A tyrosine near the end of the target chain lies among alanine, methionine and a second tyrosine on a helix, offering a binder both a flat ring to lean on and a hydroxyl to hydrogen-bond with. The target is NifB, a FeMo cofactor biosynthesis protein from Methanosarcinales, and the binder was a helical miniprotein of 68 residues.

Target sequence: MKKSLKMAIASSDGKVINQHFGKARKFIIIESDGEGIKVLEVRENDPSCGTLEYGGHADDALEKSVSIISDCDAVLCSRIGGGAAEGLQSIGIEPVEAPGFIEENVLAYAKYMLTNSQVLRE

Starting binder sequence: MESFYELMRRYREEGMRLSDLAELVARQYPGLSEDEVIELVERSGGFSESSKRRIIIQIFFKLRNYLN

Here is the predicted structure of the unmutated complex.
């Protein structure tokens, strides 16, 4: 049984989860056991070769973002497209749309998942 | 008002965003408990286990925000 979760947070300001997964320029990496949080680092998602602002480079940005957070149990963002969400789930990263305050959502997600993650059945 | 299962069918068949499904559920059923959400999603047909997990999580987040 896991004792904590590592989460990638799509935030531009370090206070709210306000970035779309495909447009996030950085991920704040947070670990939580549902009781507290520990900010581990900030990972840059540098889409310099093909930012979404300059054209249809969404697939490149998705691949880069996935690579950057591949060690995380979940990614919390304000929005995520269905294709990206399916890709993340396929490699064990839960895609969560959780707009709002980072700490509140991180604690709620970790507490829920660490107590209820085994309830789902086939 | 649509039943929970009618909302799930629309999500499955009509290309609704998951966030929109969760919003509709929270708006129509603001009093659902955690256990009720899990049970209702589990009893819905046509979803993989990963899809059910994602749906349950998103509904929980909307219900929390809607009630608070």
């Amino acid at each position: 049984m896991k004792k904590s979760l590592k989460m990638a947070i799509a935030s531009s300001d370090g206070k709210v989860i306000n970035q779309h997964f495909g447009k996030a320029r950085k991920f704040i990496i947070i670990e939580s056991d549902g009781e507290g949080i520990k900010v581990l680092e900030v990972r840059e998602n540098d889409p310099s070769c093909g930012t979404l602002e300059y054209g249809g480079h969404a697939d490149d940005a998705l691949e880069k973002s996935v690579s950057i957070i591949s060690d995380c149990d979940a990614v919390l963002c304000s929005r995520i497209g269905g294709g990206a969400a399916e890709g993340l789930q396929s490699i064990g990263i839960e895609p969560v749309e959780a707009p709002g305050f980072i700490e509140e959502n991180v604690l709620a997600y970790a507490k829920y998942m660490l107590t209820n993650s085994q309830v789902l059945r086939e | 008002m649509e039943s929970f299962y009618e909302l799930m069918r629309r999500y499955r068949e009509e290309g609704m965003r998951l966030s929109d499904l969760a919003e509709l559920v929270a708006r129509q059923y603001p009093g659902l408990s955690e256990d009720e959400v899990i049970e209702l999603v589990e009893r819905s047909g046509g979803f993989s286990e990963s899809s059910k997990r994602r749906i349950i999580i998103q509904i929980f987040f909307k219900l929390r925000n809607y009630l608070n």

Each mutant was compared with the parent, meaning the best design up to that point. Every gain, loss and tie described here, like every structure, was estimated by computation and not measured.

## Mutant 1: K52->Y

K52, in the binder's fourth helix, was changed to tyrosine. The starting design had no reliable pose on NifB, so what the lysine touched was unknown. The mutant scored below the parent. It could not be placed reliably either, leaving no contacts to explain the drop.

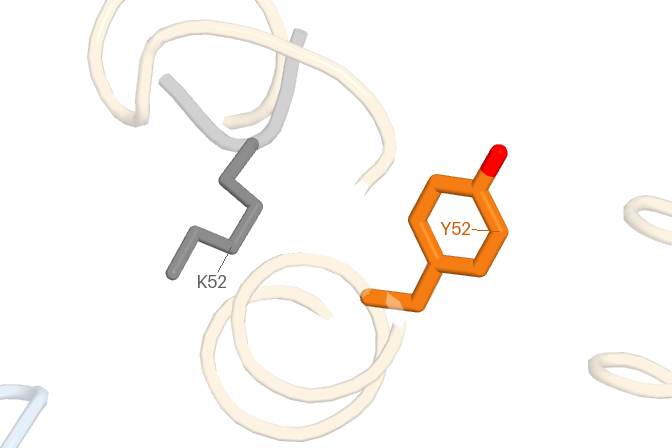
K52->Y with the old binder laid onto the new pose, the old side chain gray and the new one orange; target residues, blue in the close-ups, are too distant to be drawn here. Only one of the repeated predictions is pictured each time, with dashes for its possible hydrogen bonds; a bond that most other predictions lack is treated as absent in the text.

## Mutant 2: S19->H

In the second helix, the small S19, which had no assignable partners, became a bulkier histidine. The prediction put the mutant about level with the parent. Its position on the target remained uncertain, and serine was kept.

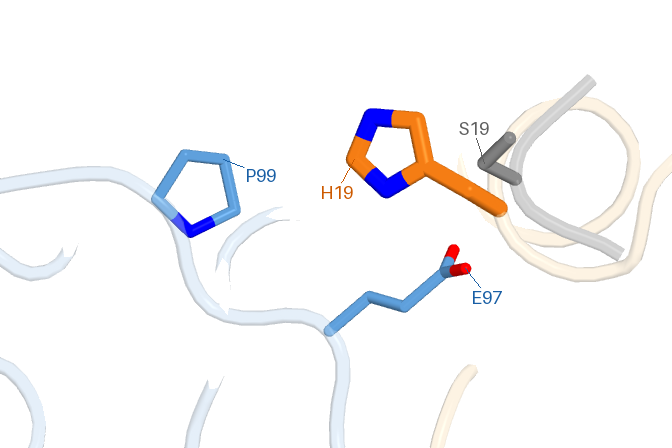
S19->H beside target residues E97 and P99.

## Mutant 3: N65->L

N65, near the end of the fourth helix and also without known contacts, was replaced by leucine, which is similar in size but nonpolar. This mutant came out ahead in the prediction and became the parent.

The binder now took a well-defined pose, with L65 against E104 and A108 on a target helix. Leucine probably suited the alanine methyl group and the hydrocarbon part of the glutamate. It also favors helices more than asparagine does, which may have steadied this end of the binder.

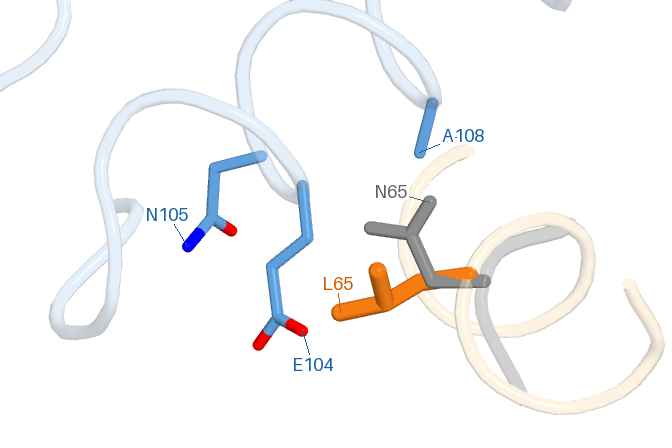
N65->L with target residues E104, N105 and A108, the old binder laid onto the new pose.

## Mutant 4: F61->R

One helical turn earlier, the binder's F61 rested on the target's V96, A98, N105, A108 and Y109. With arginine in its place, the binder was predicted to bind much more weakly and no longer had a dependable pose. The likely cause was a charge entering a largely nonpolar patch, where it would shed water and receive little in return.

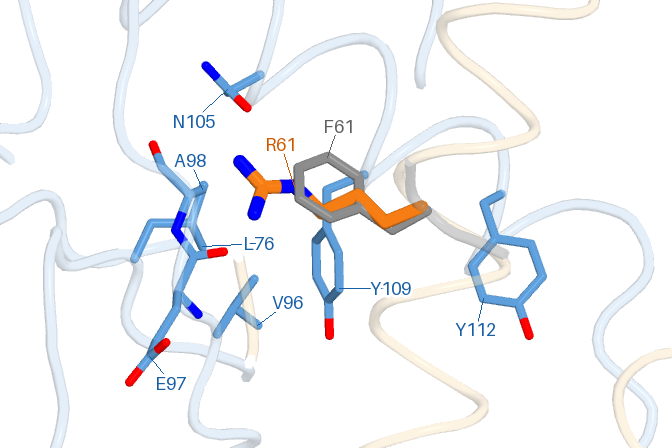
F61->R laid onto the parent's pose, among target residues including V96, A98, N105 and Y109.

## Mutant 5: R53->W

R53, in the fourth helix, formed a salt bridge with the target's E94 and a hydrogen bond to the backbone of V119. Changing it to tryptophan gave a mutant that scored far below the parent. No trustworthy pose emerged, but a rigid, neutral ring cannot pair charges with a glutamate, and that loss probably contributed.

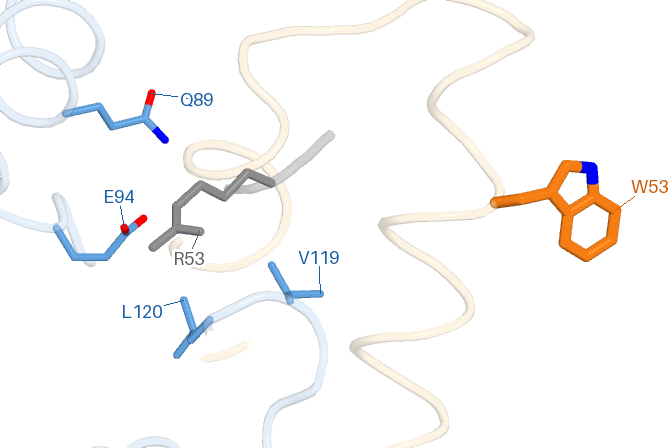
R53->W laid onto the parent's pose, with target residues Q89, E94, V119 and L120.

## Mutant 6: F61->L

The binder's F61, spanning the target from V96 and A98 to N105, A108 and Y109, was next changed to leucine. The two designs scored about the same. L61 reached only A108 and Y109, while the binder's I57 gained a contact with Y109. A smaller nonpolar residue thus seemed adequate, perhaps helped by its neighbor, but F61 stayed in the parent.

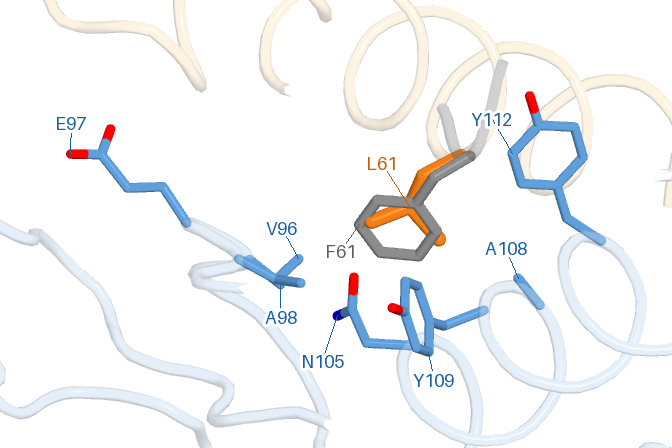
F61->L among target residues including V96, A98, A108 and Y109.

## Mutant 7: R17->V

R17, in a binder loop, lay against the target's R79, bringing two positive charges close together. It was mutated to valine. The mutant was predicted to bind more tightly, and V17 was carried forward alongside L65.

Valine still touched R79, so the gain plausibly came from keeping the contact while removing the repulsion. Arginine has a hydrocarbon stem as well as a charged tip, and a small nonpolar residue can make a good neighbor for it.

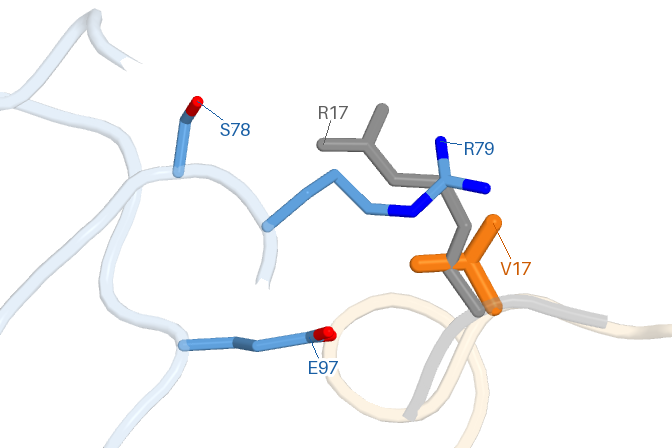
R17->V near target residues S78, R79 and E97.

## Mutant 8: L65->N

The binder's L65, which covered the target's E104 and A108, was returned to asparagine, now with V17 present. The mutant came out far behind in the prediction.

N65 only grazed N105 and A108, and the effects spread: binder residues S19 and I57 lost contact with the target's P99 and Y112, respectively, and R54 lost its hydrogen bond to the P95 backbone. Leucine at this position apparently helped seat the whole binder.

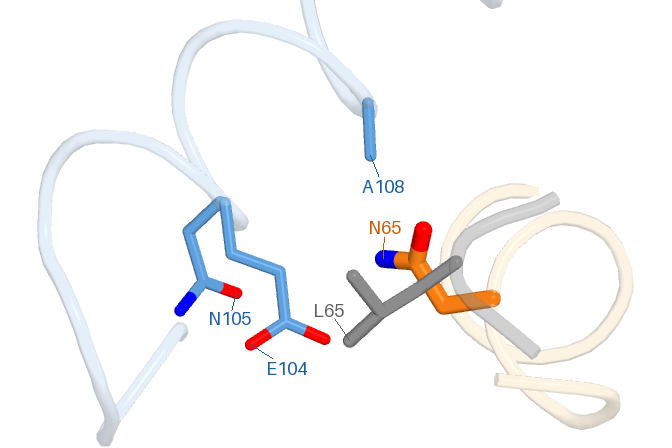
L65->N facing target residues E104, N105 and A108.

## Mutant 9: Q58->D

Q58, midway along the fourth helix, lay over V96 and E97 on a target strand and hydrogen-bonded to the E97 backbone. An aspartate here scored below the parent.

D58 hardly reached either residue. The binder's K62 picked up a bond to the E97 backbone, but R54 lost its bond to P95. Aspartate is shorter than glutamine, lacks its hydrogen-bond donor and shares the charge of E97, any of which could explain the decline.

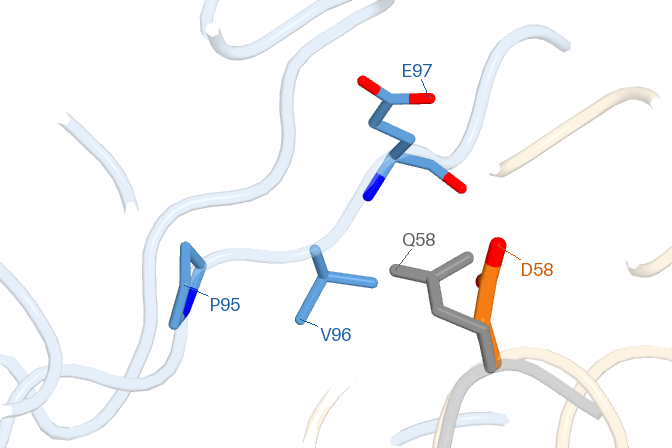
Q58->D alongside target residues P95, V96 and E97.

## Mutant 10: E34->R

From the third helix, E34 nestled against the target's Y112, the tyrosine described at the outset, and against S117 and Q118. It hydrogen-bonded to Y112, S117 and the Q118 backbone. Mutation to arginine left the design far behind in the prediction, without a reliable pose. Glutamate accepts hydrogen bonds whereas arginine donates them, so the new side chain probably could not serve the same partners.

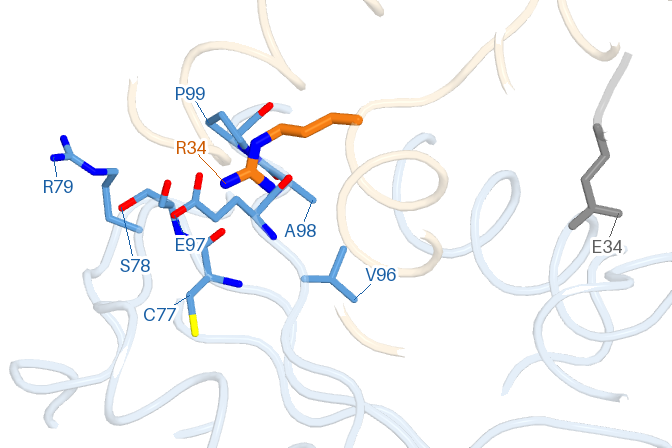
E34->R laid onto the parent's pose, with target residues including S78, R79, E97 and P99.

## Mutant 11: F61->W

In the current parent, F61 touched the target's Y112 as well as V96, A98, N105, A108 and Y109. It was enlarged to tryptophan, and the mutant scored far below the parent.

W61 kept those partners except N105. The binder's L18 gained a backbone hydrogen bond to the target's E97, while I57 came away from Y112. These modest changes do not fully explain so large a drop. Since leucine was tolerated, the larger ring may simply have crowded the patch.

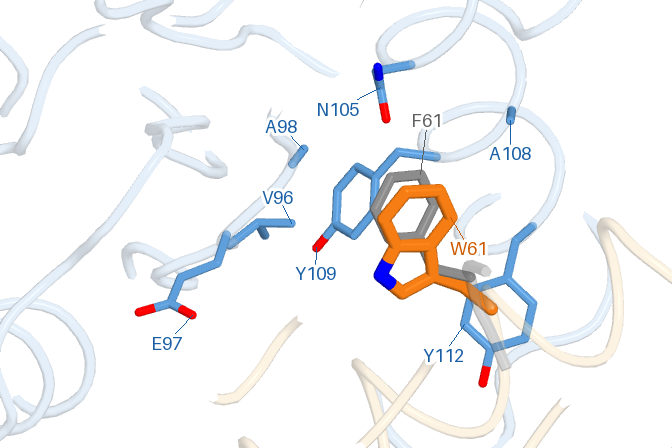
F61->W among target residues including V96, A98, A108, Y109 and Y112.

## Mutant 12: F60->V

The adjacent binder residue, F60, leaned on the target's Y112 and was reduced to valine. This mutant scored above the parent and replaced it, adding V60 to V17 and L65.

V60 also touched Y112, so the contacts alone did not account for the gain. One possibility is that a compact side chain fitted beside the tyrosine more easily than another aromatic ring did.

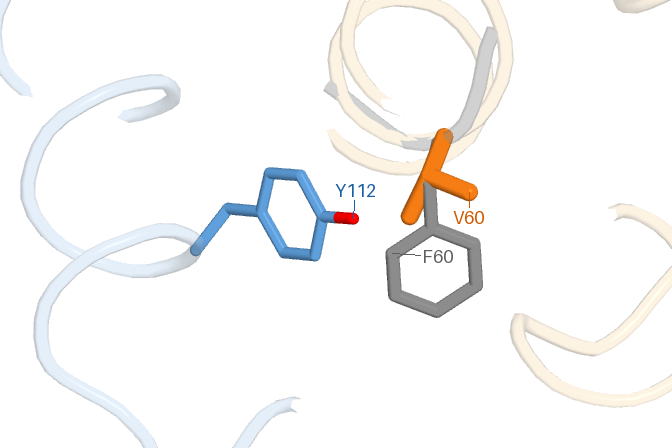
F60->V next to target residue Y112.

## Mutant 13: R64->V

A turn further along the fourth helix, R64 also rested against the target's Y112. Replacing it with valine left predicted binding essentially unchanged. V64 met A108 instead, and the binder's R54 lost its bond to the P95 backbone. The positive charge at position 64 appeared dispensable, but with no gain, arginine was retained.

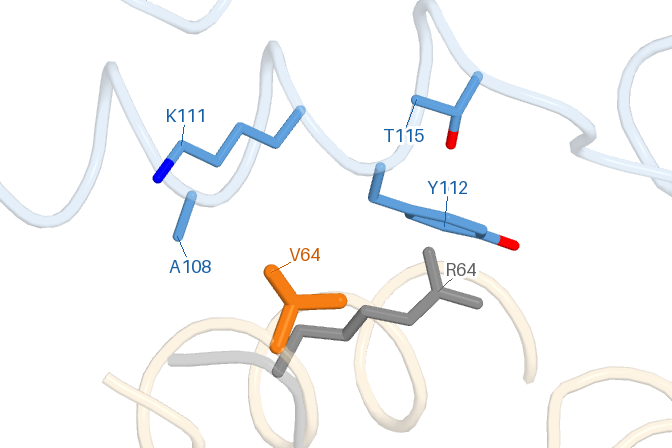
R64->V with target residues A108, K111, Y112 and T115.

## Mutant 14: S19->K

The binder's S19 now sat against the target's E97 and P99, hydrogen-bonding to E97 through both backbone and side chain. With lysine there, the design was predicted to bind more weakly.

K19 kept the backbone bond and the P99 contact, but lost the side-chain bond and lay against the target's positive R79. Elsewhere, the binder's I38 gained contact with V119 and R54 lost its bond to P95. Exchanging a well-placed hydroxyl for a repulsive charge was the likely cost, echoing the result at position 17.

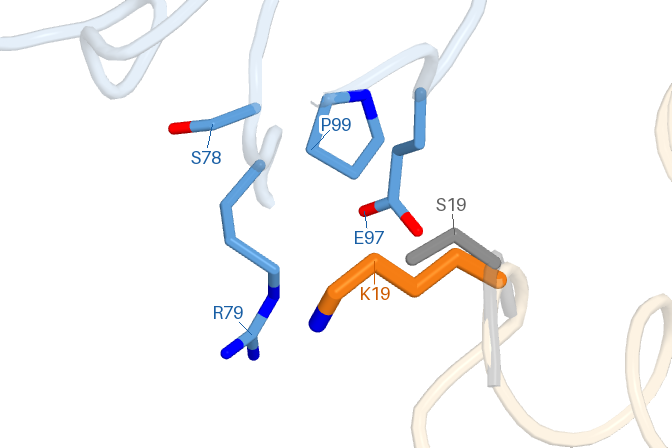
S19->K near target residues S78, R79, E97 and P99.

## Mutant 15: L65->F

The binder's L65, still on the target's E104 and A108, was changed to phenylalanine. The prediction was roughly a tie. The ring kept both partners and added N105, while the binder's R54 let go of the P95 backbone. Nonpolar character seemed to matter more than exact shape here, and leucine remained.

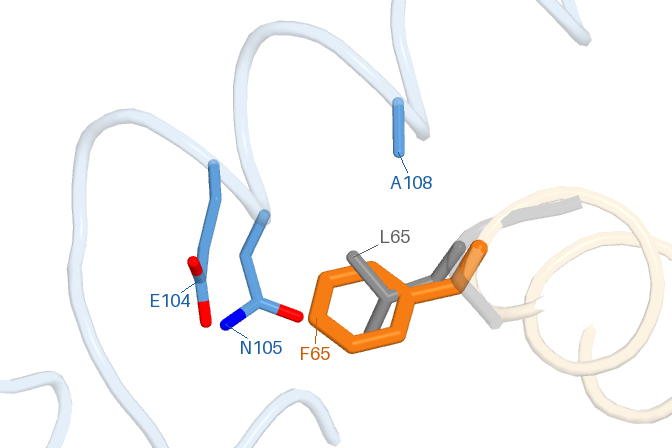
L65->F facing target residues E104, N105 and A108.

## Mutant 16: R54->T

R54, in the fourth helix, touched the target's A85, hydrogen-bonded to the P95 backbone and formed a salt bridge with E97. The threonine mutant came out far behind in the prediction.

T54 made hydrogen bonds to Q89 and E94 instead, while binder residues I57 and Q58 lost their packing against V119 and E97, respectively. The P95 bond had vanished in other mutants with little penalty, so the salt bridge and arginine's long reach were probably the greater losses.

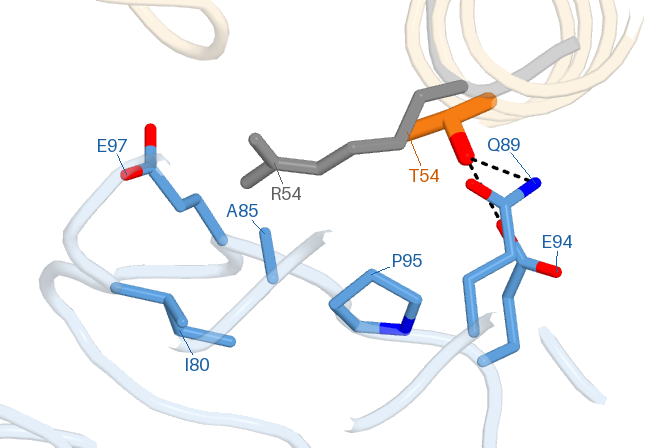
R54->T with target residues I80, A85, Q89, E94, P95 and E97.

## Mutant 17: E34->K

The binder's E34, still bonded to the target's Y112, S117 and Q118 backbone, was mutated to lysine. The design was predicted to bind far more weakly and could not be placed with confidence. Lysine and arginine had thus behaved alike, supporting the inference that this site favors a hydrogen-bond acceptor, although neither mutant separated the loss of bonds from the reversal of charge.

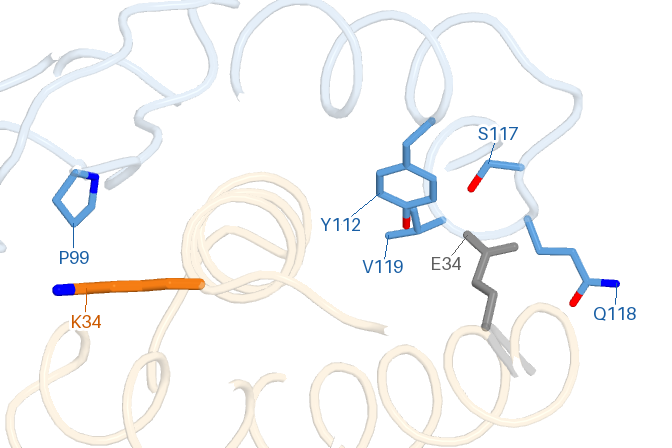
E34->K laid onto the parent's pose, with target residues P99, Y112, S117, Q118 and V119.

## Mutant 18: I57->K

I57, at the center of the fourth helix, fitted among the target's E94, Y112, M113 and V119. It was changed to lysine, and the mutant scored far below the parent.

K57 formed a salt bridge with E94 and still touched V119, but left Y112 and M113. The binder's R53 lost its own bridge to E94, S50 lost a backbone bond to Q89, and E34 stopped packing against Y112, although F61 gained that contact. The new salt bridge apparently just displaced an existing one, at the price of nonpolar packing.

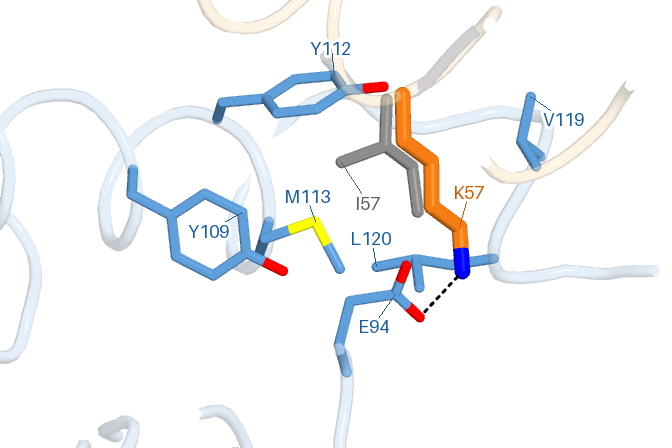
I57->K among target residues including E94, Y112, M113 and V119.

## Mutant 19: I57->F

The same isoleucine, set between the target's E94, Y112, M113 and V119, was replaced by phenylalanine. Binding was predicted to be much weaker.

The ring kept Y112 but otherwise shifted to V96, Y109 and L120. The binder's E34 gained contact with V119 while losing its hydrogen bond to Y112 and its packing against Y112 and S117. Being nonpolar was evidently not enough, and the extra bulk probably disturbed the neighboring polar contacts.

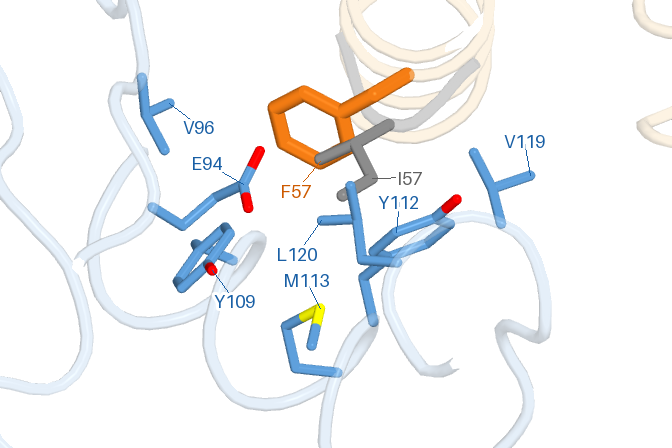
I57->F among target residues including V96, Y109, Y112, M113 and L120.

## What the predictions favor

The best design overall was mutant 12, carrying R17->V, F60->V and N65->L. It scored far above the starting design and had a confidently modelled interface.

Final binder sequence: MESFYELMRRYREEGMVLSDLAELVARQYPGLSEDEVIELVERSGGFSESSKRRIIIQIVFKLRLYLN

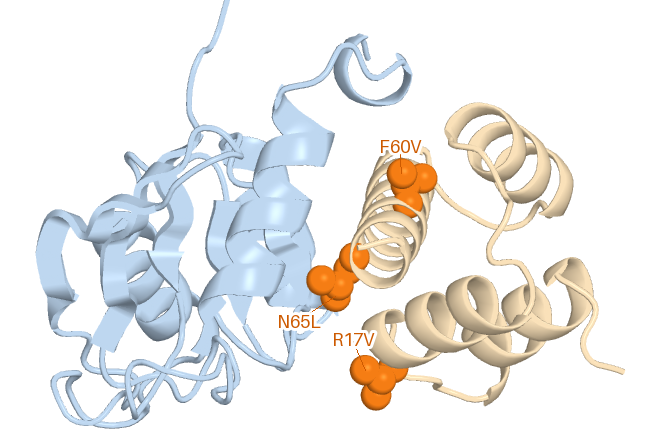
The whole final complex, with the target pale blue, the binder pale orange and the side chains that differ from the start as orange spheres.

Against this face of NifB, the predictions favor a helix bearing a nonpolar stripe of carefully sized side chains. On the binder, that means isoleucine at 57 against the target's Y112, M113 and V119, a compact valine at 60 beside Y112, phenylalanine or leucine at 61 over A108 and Y109, and leucine or phenylalanine at 65 over E104 and A108. Position 64 accepts either arginine or valine.

Around the stripe, they favor polar residues with the reach to meet specific partners: R53 and R54 for the target's E94 and E97, Q58 for the E97 backbone, and S19 for E97 as well. E34 supplies an acceptor for the target's Y112, S117 and Q118 backbone, while an uncharged valine at 17 suits R79.

The changes to avoid are positive charge near the target's R79 or at binder position 34, a positive charge or an oversized ring at 57 or 61, asparagine at 65, aspartate at 58, and loss of the arginine at 53 or 54. A new hydrogen bond or salt bridge should always be weighed against the contacts it displaces.